The target is a polyhydroxyalkanoic acid system protein from the Bacteroidota/Chlorobiota group.

Target sequence: MVPRTSSSNPTLRKTSPTMADIDITRSHSLGLDDGRAAVGRVADKLETELGVDAEWTGDTLQFSGQGADGHIEVEADAVHVAINLSAFLQPMRSRVQAEAEDYLDQSLQSQS

Starting antibody Fv, with VH and VL each numbered sequentially: VH: QITLKESGPTLVKPTQTLTLTCTVSGFSVTDYFIHWIRQPPGKALEWLGVISWDGEKKYNAAFMSRLTITKDNSKNQVVLTMNNMDPVDTATYYCARSIKDSYAIEYWGQGTLVTVSS VL: DIQMTQSPSSLSASVGDRVTITCKASQDIDEELAWYQQKPGKAPKLLIYDASTRATGVPDRFSGSGYGTDFTFTISSLQPEDIATYFCQQALQLPATFGQGTKLEIK

Folding the sequences together gives this model.
Amino acid sequence: MVPRTSSSNPTLRKTSPTMADIDITRSHSLGLDDGRAAVGRVADKLETELGVDAEWTGDTLQFSGQGADGHIEVEADAVHVAINLSAFLQPMRSRVQAEAEDYLDQSLQSQS
Amino acid sequence: QITLKESGPTLVKPTQTLTLTCTVSGFSVTDYFIHWIRQPPGKALEWLGVISWDGEKKYNAAFMSRLTITKDNSKNQVVLTMNNMDPVDTATYYCARSIKDSYAIEYWGQGTLVTVSS
Amino acid sequence: DIQMTQSPSSLSASVGDRVTITCKASQDIDEELAWYQQKPGKAPKLLIYDASTRATGVPDRFSGSGYGTDFTFTISSLQPEDIATYFCQQALQLPATFGQGTKLEIK
């Protein structure tokens, strides 16, 4: 048995601005307009559950608040969610991620 | 071995300011939440506040006007400051570390009894 | 804030008895509940977290169960060294809040 080669790199890396606490990608067949509508429903939920304010910038929903910030990028066939949590929500990161995934899936359901 | 130890005065007069230092060993205050919790004699535990690994703070609303938590990462210490002490603030004061995945308290300091009397 | 109500406030039992203590949260906390033992003059000790997970080194006779708002802590066969006050804590959110405790005495 040969152990898997370590990928450790002696070069230290700076924290990347693209590294979010929660990163979710989902495909969908809604198209851009219906995708934006679905994400708009997610925005209403986020404002209620996390106490954030949401606003659109192009096809990206930006949200921010005391407990979390991030964005949801809408494409014709995909949605990309990035959420950064305050320190006091970090203990609940797995729970927040699971709930975000569930609600996003629910909002993206097509009439299949 | 993981330890937390509270140090500071054990007798304080009414209106004075209490300062307690929590010295931590076996882990870094840059990796965990450190809480302050007190217990009046014969009574339930009261959560006072917390400082996060990156220095953000939360306080119990009942105490926030007179409570400050700070830390010194290089000394591995967390400091509680509580202004305008009153005899009802007589309690054993604990610093404590919560689990990373919840606010359950995994490790407690030994506690220090602070008596507030004239 | 989430209120934690514990029952009973005191309990007297014999060695070997099964002891049950309950804790009720004022709102849904899923499984985020901890149980502590505090012996006289000592700091609390974590026994159970996530409602049912034993902390390292905690004997099998200690167990917990529950989800949502109603939680139970059980000592299956009481031992003399179990004389202590036991209390619950919701661990979901800040401020952390604690039950008032159950003082356990052995007859």
């Amino acid at each position: 048995m040969v152990p898997r080669t370590s990928s450790s790199n002696p070069t230290l890396r700076k924290t990347s601005p693209t590294m979010a606490d929660i990163d979710i990608t989902r495909s969908h067949s809604l198209g851009l307009d219906d995708g934006r509508a679905a994400v708009g429903r997610v925005a209403d939920k986020l404002e209620t559950e996390l106490g954030v304010d949401a606003e659109w910038t192009g096809d990206t929903l930006q949200f921010s608040g005391q407990g979390a910030d991030g964005h949801i990028e809408v494409e014709a066939d995909a949605v990309h969610v990035a959420i950064n949590l305050s320190a006091f929500l970090q203990p609940m990161r797995s729970r927040v991620q699971a709930e975000a995934e569930d609600y996003l899936d629910q909002s993206l359901q097509s009439q299949s | 071995q993981i330890t937390l130890k509270e140090s500071g005065p054990t007798l304080v007069k009414p209106t004075q300011t209490l300062t307690l230092t929590c010295t931590v060993s076996g882990f870094s205050v840059t990796d965990y939440f450190i809480h302050w919790i007190r217990q009046p004699p014969g009574k339930a535990l009261e959560w006072l506040g917390v400082i996060s690994w990156d220095g953000e703070k939360k306080y119990n609303a009942a105490f926030m006007s007179r409570l400050t938590i700070t830390k010194d990462n290089s000394k591995n210490q967390v400091v509680l400051t509580m202004n305008n002490m009153d005899p009802v603030d007589t309690a054993t004061y604990y610093c404590a570390r919560s689990i990373k995945d919840s606010y359950a308290i995994e490790y407690w300091g030994q506690g220090t009894l602070v008596t507030v009397s004239s | 804030d989430i209120q934690m109500t514990q029952s009973p406030s005191s309990l007297s039992a014999s060695v070997g008895d099964r002891v049950t203590i309950t804790c009720k949260a004022s709102q849904d906390i899923d499984e985020e509940l901890a149980w502590y033992q505090q012996k006289p003059g000592k700091a609390p000790k974590l026994l159970i977290y996530d409602a049912s997970t034993r902390a390292t080194g905690v004997p099998d006779r200690f167990s917990g169960s529950g989800y949502g708002t109603d939680f139970t802590f059980t000592i299956s066969s009481l031992q003399p060294e179990d004389i202590a006050t036991y209390f619950c804590q919701q661990a979901l959110q800040l401020p952390a809040t604690f039950g008032q405790g159950t003082k356990l005495e052995i007859k």

Every structure here, and every verdict on binding, is computed rather than measured.

Q: Would VH Phe33→His + Lys57→Ile + Tyr103→Lys be expected to raise or lower binding relative to the starting design?

A: Lower it sharply, most likely. In the starting design, VH Phe33 rests against target Ala87, Phe88 and Pro91, while VH Lys57 only grazes Phe88. VH Tyr103 meets target Pro91 and hydrogen-bonds to the Phe88 backbone. The variant has no reliable pose, perhaps because polar replacements for the rings suit this greasy patch poorly.

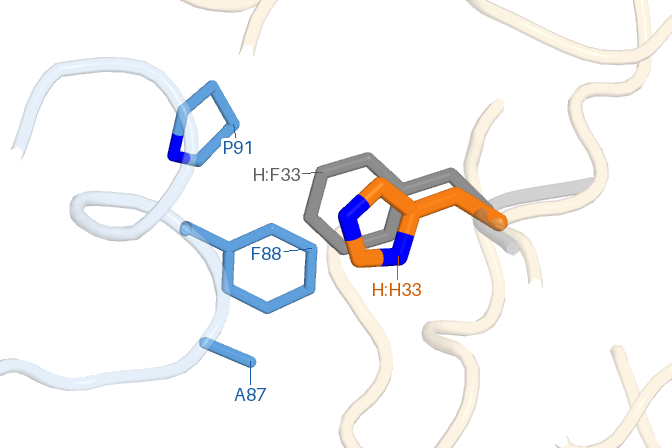
VH Phe33→His overlaid on the earlier pose, with the old side chain gray, the new one orange, and target Ala87, Phe88 and Pro91 blue. Throughout, dashed lines are the polar contacts of just the one model drawn; a bond that most other predictions lack is treated as absent in the text.

Q: Should VH Phe33→Trp + VH Tyr103→Val + VL Asp30→Gln be considered a downgrade?

A: Yes, a large predicted downgrade. The mutations resize both rings touching target Pro91 and remove the charge behind VL Asp30's salt bridge to target Arg95. With no trustworthy pose, the blame can't be divided.

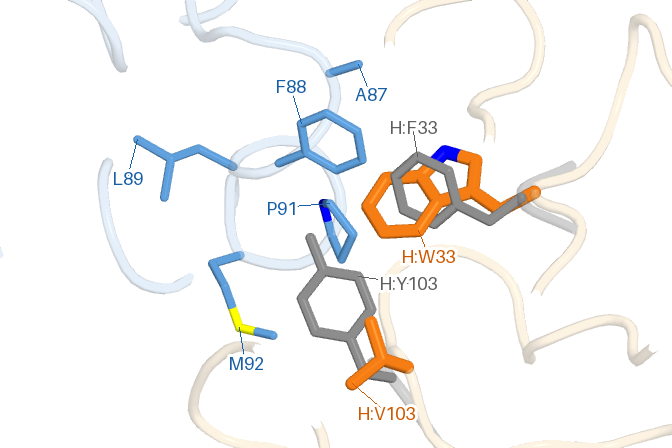
VH Phe33→Trp + Tyr103→Val overlaid near target Ala87, Phe88, Leu89, Pro91 and Met92.

Q: Is VH Ser102→Asn bad news for binding?

A: Yes, predicted binding suffers. The serine only brushes target Pro91 and Met92, and the variant can't be placed confidently, so the contacts don't explain the loss.

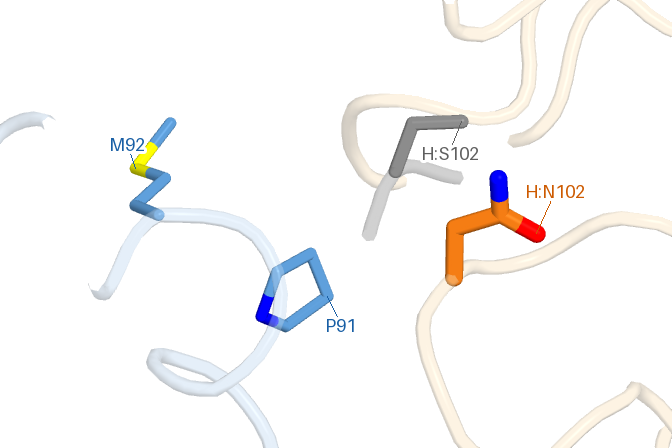
VH Ser102→Asn beside target Pro91 and Met92.

Q: Would VH Lys58→Phe raise or lower binding?

A: Lower it, the prediction says. The lysine lies against target Phe88. Another ring might seem a natural partner, but in this setting it yields no dependable pose.

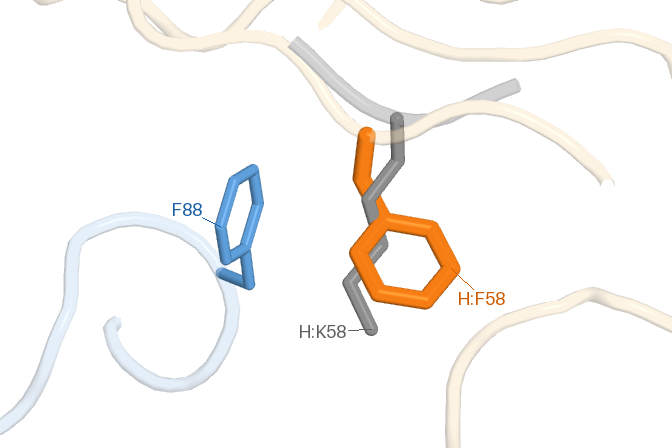
VH Lys58→Phe beside target Phe88.

Q: Does VH Ser52→Val count as a downgrade?

A: Yes, it is computed to be a severe one. The small serine sits against target Phe88, and branched valine may crowd that spot, though there is no reliable structure to confirm it.

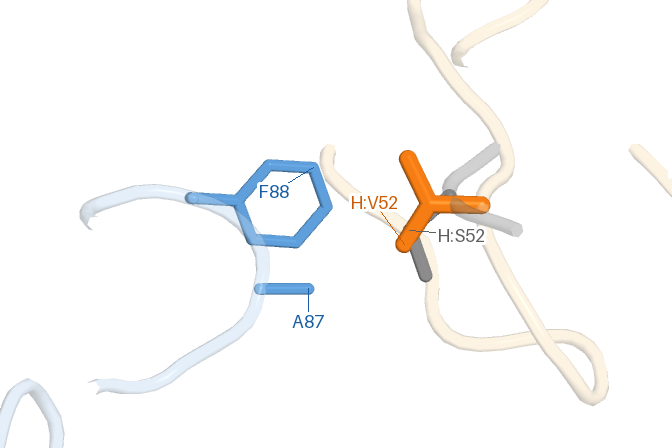
VH Ser52→Val overlaid near target Ala87 and Phe88.

Q: Is VH Lys58→Val + Ser102→Val + Tyr103→Ile bad news?

A: Yes, modelled binding suffers badly, and no clear pose emerges. Isoleucine can't make the tyrosine's hydrogen bond to the target Phe88 backbone. That may matter, but this round also alters VH Lys58's contact with Phe88 and the serine near target Met92.

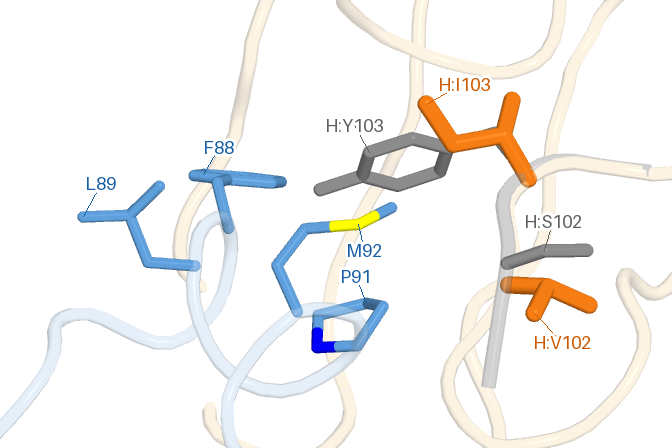
VH Tyr103→Ile + Ser102→Val overlaid near target Phe88, Leu89, Pro91 and Met92.

Q: Should we expect VH Lys58→Trp to raise or lower binding?

A: Expect it to fall. A rigid indole may fit against target Phe88 less easily than flexible lysine does, although the variant's placement is uncertain.

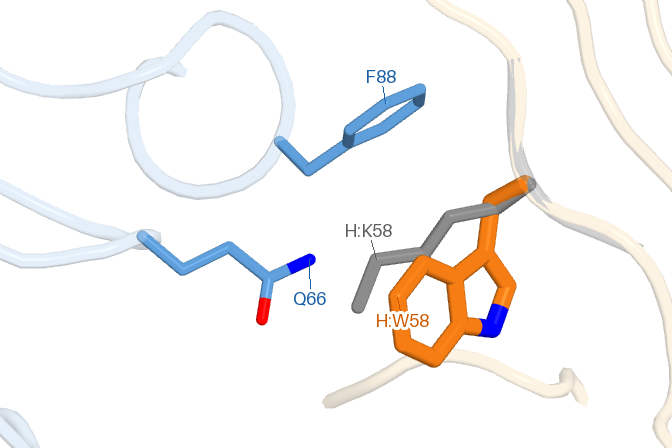
VH Lys58→Trp overlaid near target Gln66 and Phe88.

Q: Is VH Lys58→Arg a downgrade?

A: No, essentially a lateral move in the predictions. The pose shifts, but arginine leans on target Phe88 as lysine did, plausibly because both are long and flexible. Lysine stays.

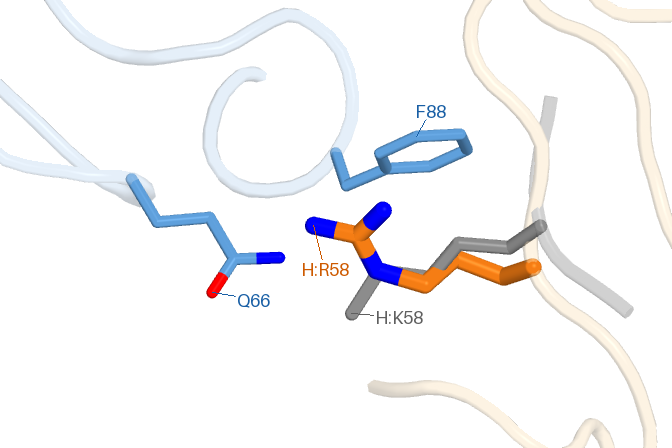
VH Lys58→Arg beside target Gln66 and Phe88.

Q: Does VH Lys58→Glu spell trouble for binding?

A: Yes, predicted binding drops steeply, with no convincing pose. A shorter, negative side chain may be a poor neighbour for the ring of target Phe88. The starting design remains the best design so far.

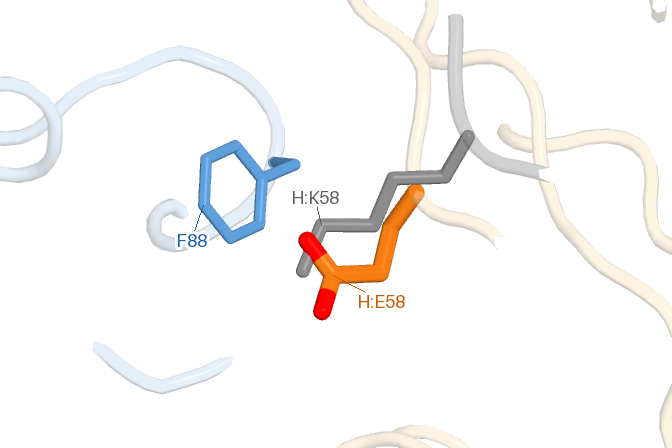
VH Lys58→Glu beside target Phe88.

Q: Would VH Tyr103→Trp be expected to raise or lower binding?

A: Raise it, most likely. The hydrogen bond to the target Phe88 backbone goes, but tryptophan presses on Phe88 as well as Pro91. Its broader ring system seems to repay the lost bond with nonpolar contact. The mutation is carried forward.

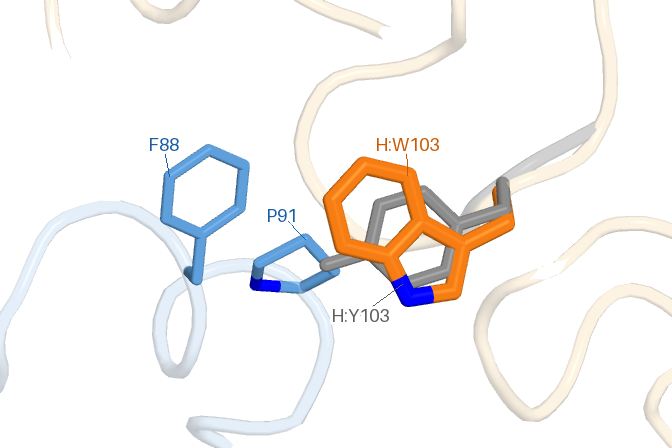
VH Tyr103→Trp with target Phe88 and Pro91, the old binder overlaid on the new pose.

Q: With VH Trp103 in place, is VH Lys58→Phe a downgrade from the best design so far?

A: Yes, a major predicted downgrade. The lysine still touches target Phe88, and the variant offers no credible pose to explain the drop.

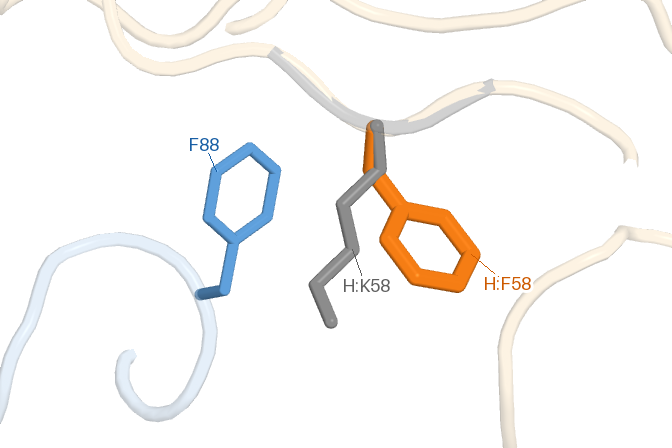
VH Lys58→Phe overlaid near target Phe88.

Q: Is VH Phe33→Ile bad news for binding?

A: Yes, computed binding weakens and the pose becomes uncertain. The ring spans target Ala87, Phe88 and Pro91. Isoleucine is also hydrophobic, so the difficulty may be its shape, which branches close to the backbone.

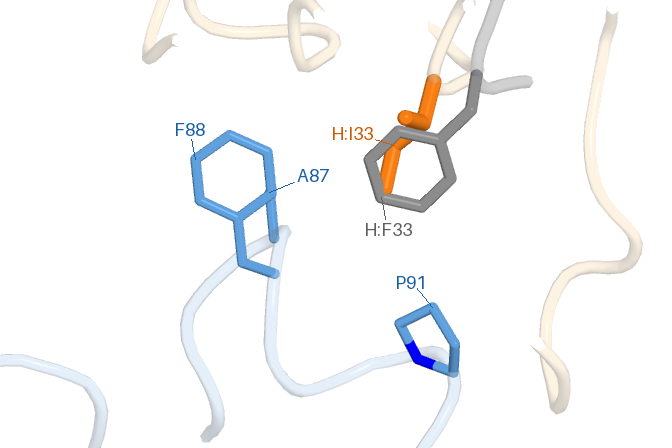
VH Phe33→Ile beside target Ala87, Phe88 and Pro91.

Q: Would VL Glu32→Tyr raise or lower binding?

A: It is predicted to raise it. The glutamate lies against target Arg95 and forms a salt bridge with it. Tyrosine instead settles on target Met92 as the pose shifts, and VL Glu31 loses its own bridge to Arg95. Covering methionine may be worth more than those charge pairs, which must compete with water. VL Tyr32 joins VH Trp103 in the best design so far.

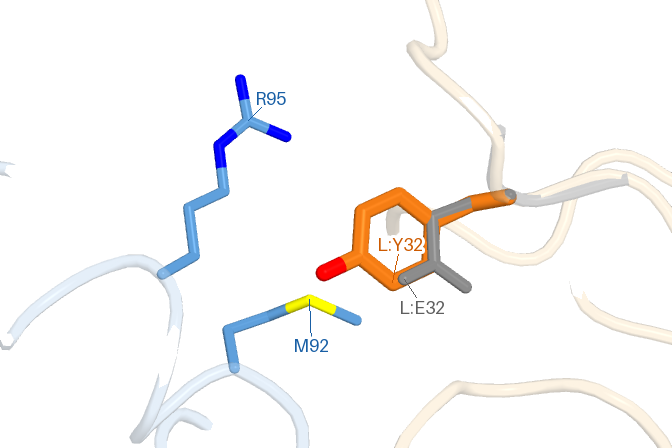
VL Glu32→Tyr with target Met92 and Arg95, the old binder overlaid on the new pose.

Q: On this new background, should VH Lys58→Phe be considered a downgrade?

A: Yes, again a large one by prediction. The lysine's contact with target Phe88 has survived the shift, and swapping in the ring alone still leaves the binder without a settled position.

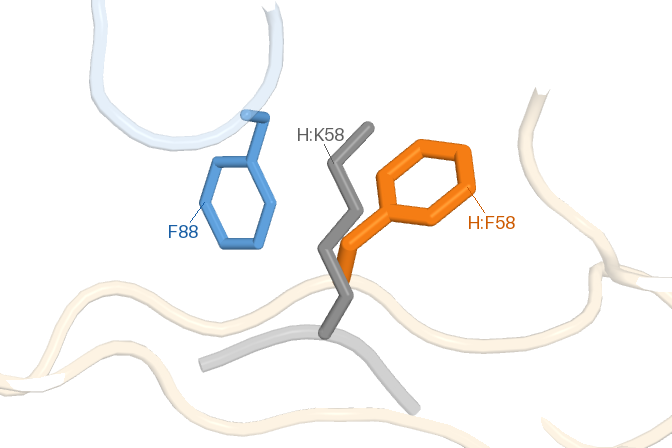
VH Lys58→Phe next to target Phe88.

Q: Is VH Lys100→Gly bad news?

A: No, the prediction is neutral news. Lysine skims target Pro91, and glycine skims Gln90 and Pro91, so the side chain apparently contributes little. The mutation isn't kept.

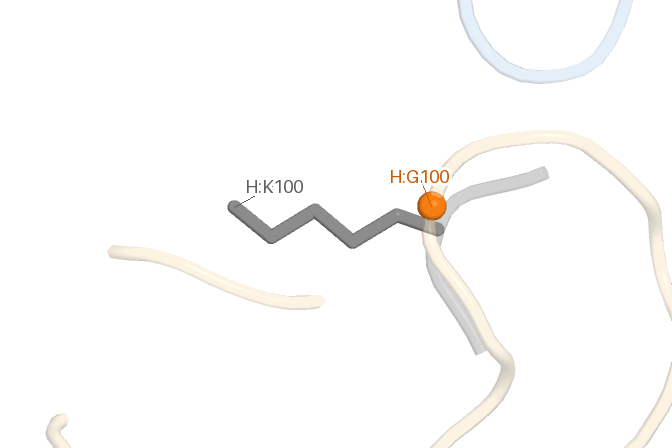
VH Lys100→Gly, with no target residue close enough to draw.

Q: Would VH Asp54→Phe + VH Trp103→Ile + VL Tyr32→Trp be expected to raise or lower binding?

A: Lower it greatly, most likely. VH Asp54 hardly reaches target Ala87, whereas VH Trp103 covers target Phe88 and Pro91, and VL Tyr32 covers target Met92. Replacing those two helpful rings is a plausible cause, but the mutations come together and give no reliable pose.

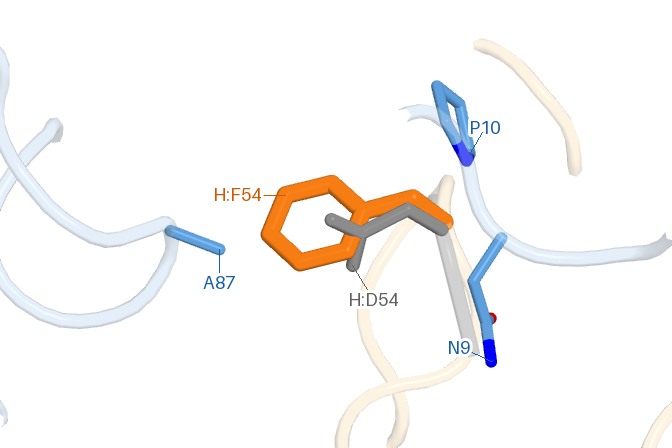
VH Asp54→Phe overlaid near target Asn9, Pro10 and Ala87.

Q: Is VH Phe33→Leu + VH Lys58→Phe + VL Gln93→Thr a downgrade?

A: No, a large predicted upgrade, and all three mutations are kept. VH Leu33 holds on to target Phe88 and Pro91 but lets go of Ala87. VH Phe58 reaches target Gln66 as well as Phe88. Where VL Gln93 had no lasting contact, threonine rests on target Glu49 and hydrogen-bonds to the backbone of Thr48 and Glu49.

The pose shifts too. VH Ser52 gains contact with target Ala87, while VH Glu56 meets target Ser86 and hydrogen-bonds to the Ala87 backbone. VH Val50 leaves target Phe88, and VH Trp103 moves from target Phe88 and Pro91 to Leu89 and Met92. Since VH Phe58 hurts on its own, it probably depends on one or both companions, and no single mutation can claim the gain.

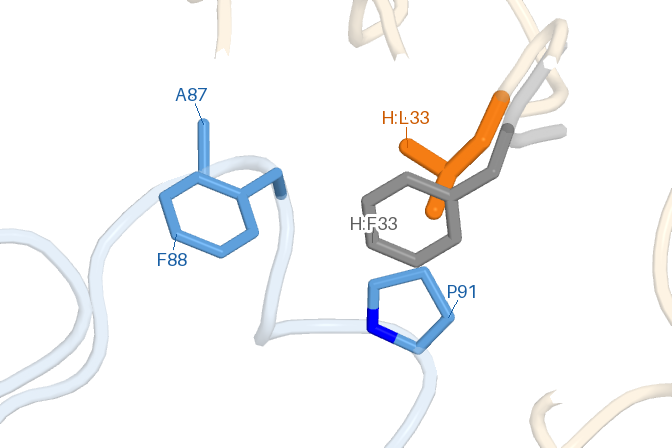
VH Phe33→Leu with target Ala87, Phe88 and Pro91, the old binder overlaid on the new pose.

Q: Is VH Ser102→Asn + Trp103→Tyr + Ala104→Tyr bad news for binding?

A: Yes, predicted binding suffers heavily. VH Tyr103 hydrogen-bonds to the target Phe88 backbone and touches Pro91 and Met92, but gives up Leu89. VH position 102 stays marginal, and 104 still makes no steady contact. Elsewhere, VH Glu56 loses its packing on target Ala87 and its bond to the Phe88 backbone, and VH Asp101 loses its backbone bond to target Pro91. These indirect losses may outweigh the regained bond. The mutations are dropped.

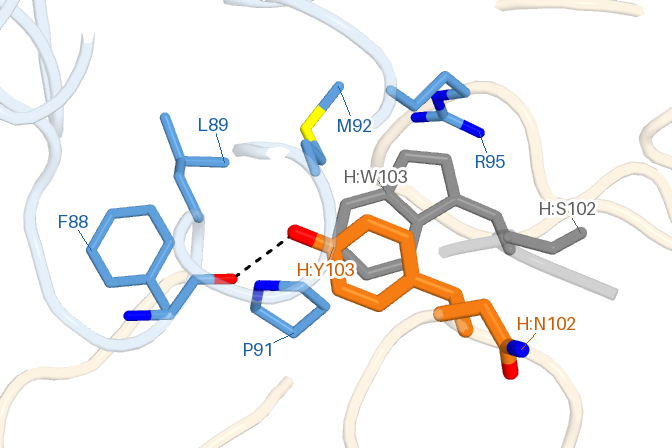
VH Trp103→Tyr + Ser102→Asn beside target Phe88, Leu89, Pro91, Met92 and Arg95.

The best design overall carries VH Phe33→Leu + Lys58→Phe + Tyr103→Trp and VL Glu32→Tyr + Gln93→Thr. It is predicted to bind far better than the start, with moderate confidence in its modelled interface.

Final sequence: VH: QITLKESGPTLVKPTQTLTLTCTVSGFSVTDYLIHWIRQPPGKALEWLGVISWDGEKFYNAAFMSRLTITKDNSKNQVVLTMNNMDPVDTATYYCARSIKDSWAIEYWGQGTLVTVSS VL: DIQMTQSPSSLSASVGDRVTITCKASQDIDEYLAWYQQKPGKAPKLLIYDASTRATGVPDRFSGSGYGTDFTFTISSLQPEDIATYFCQQALTLPATFGQGTKLEIK

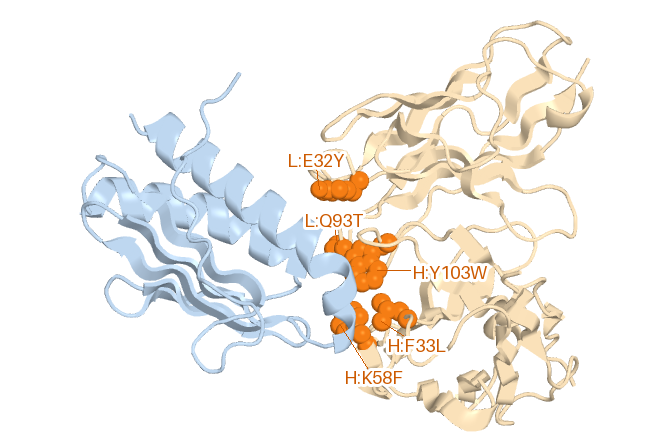
The whole final complex, with the target pale blue, the binder pale orange and side chains that differ from the start as orange spheres.

For this target, the predictions favor hydrophobic cover over its helical stretch from Ala87 to Met92. Target Phe88 is the hub, surrounded by VH Leu33, Ser52, Glu56 and Phe58 and VL Leu94, while VH Trp53 covers target Gln90 and Pro91. Tryptophan is the preferred residue among those tried at VH 103, and tyrosine beats glutamate at VL 32, where it ends up against target Arg95 and hydrogen-bonded to Glu99.

Polar contacts frame that core. VH Glu56, VH Asp101 and VL Thr93 hydrogen-bond to the target's backbone, and VL Asp28 and Asp30 form salt bridges with target Lys45.

The predictions favor taking VH Leu33, VH Phe58 and VL Thr93 as a set; without those companions, lysine or arginine does best at VH 58. They argue against valine in place of the small VH Ser52, isoleucine at VH 33, glutamate or tryptophan at VH 58, and asparagine at VH 102. They also favor keeping a ring at VH 103, since every variant without one fares far worse, though always alongside other mutations.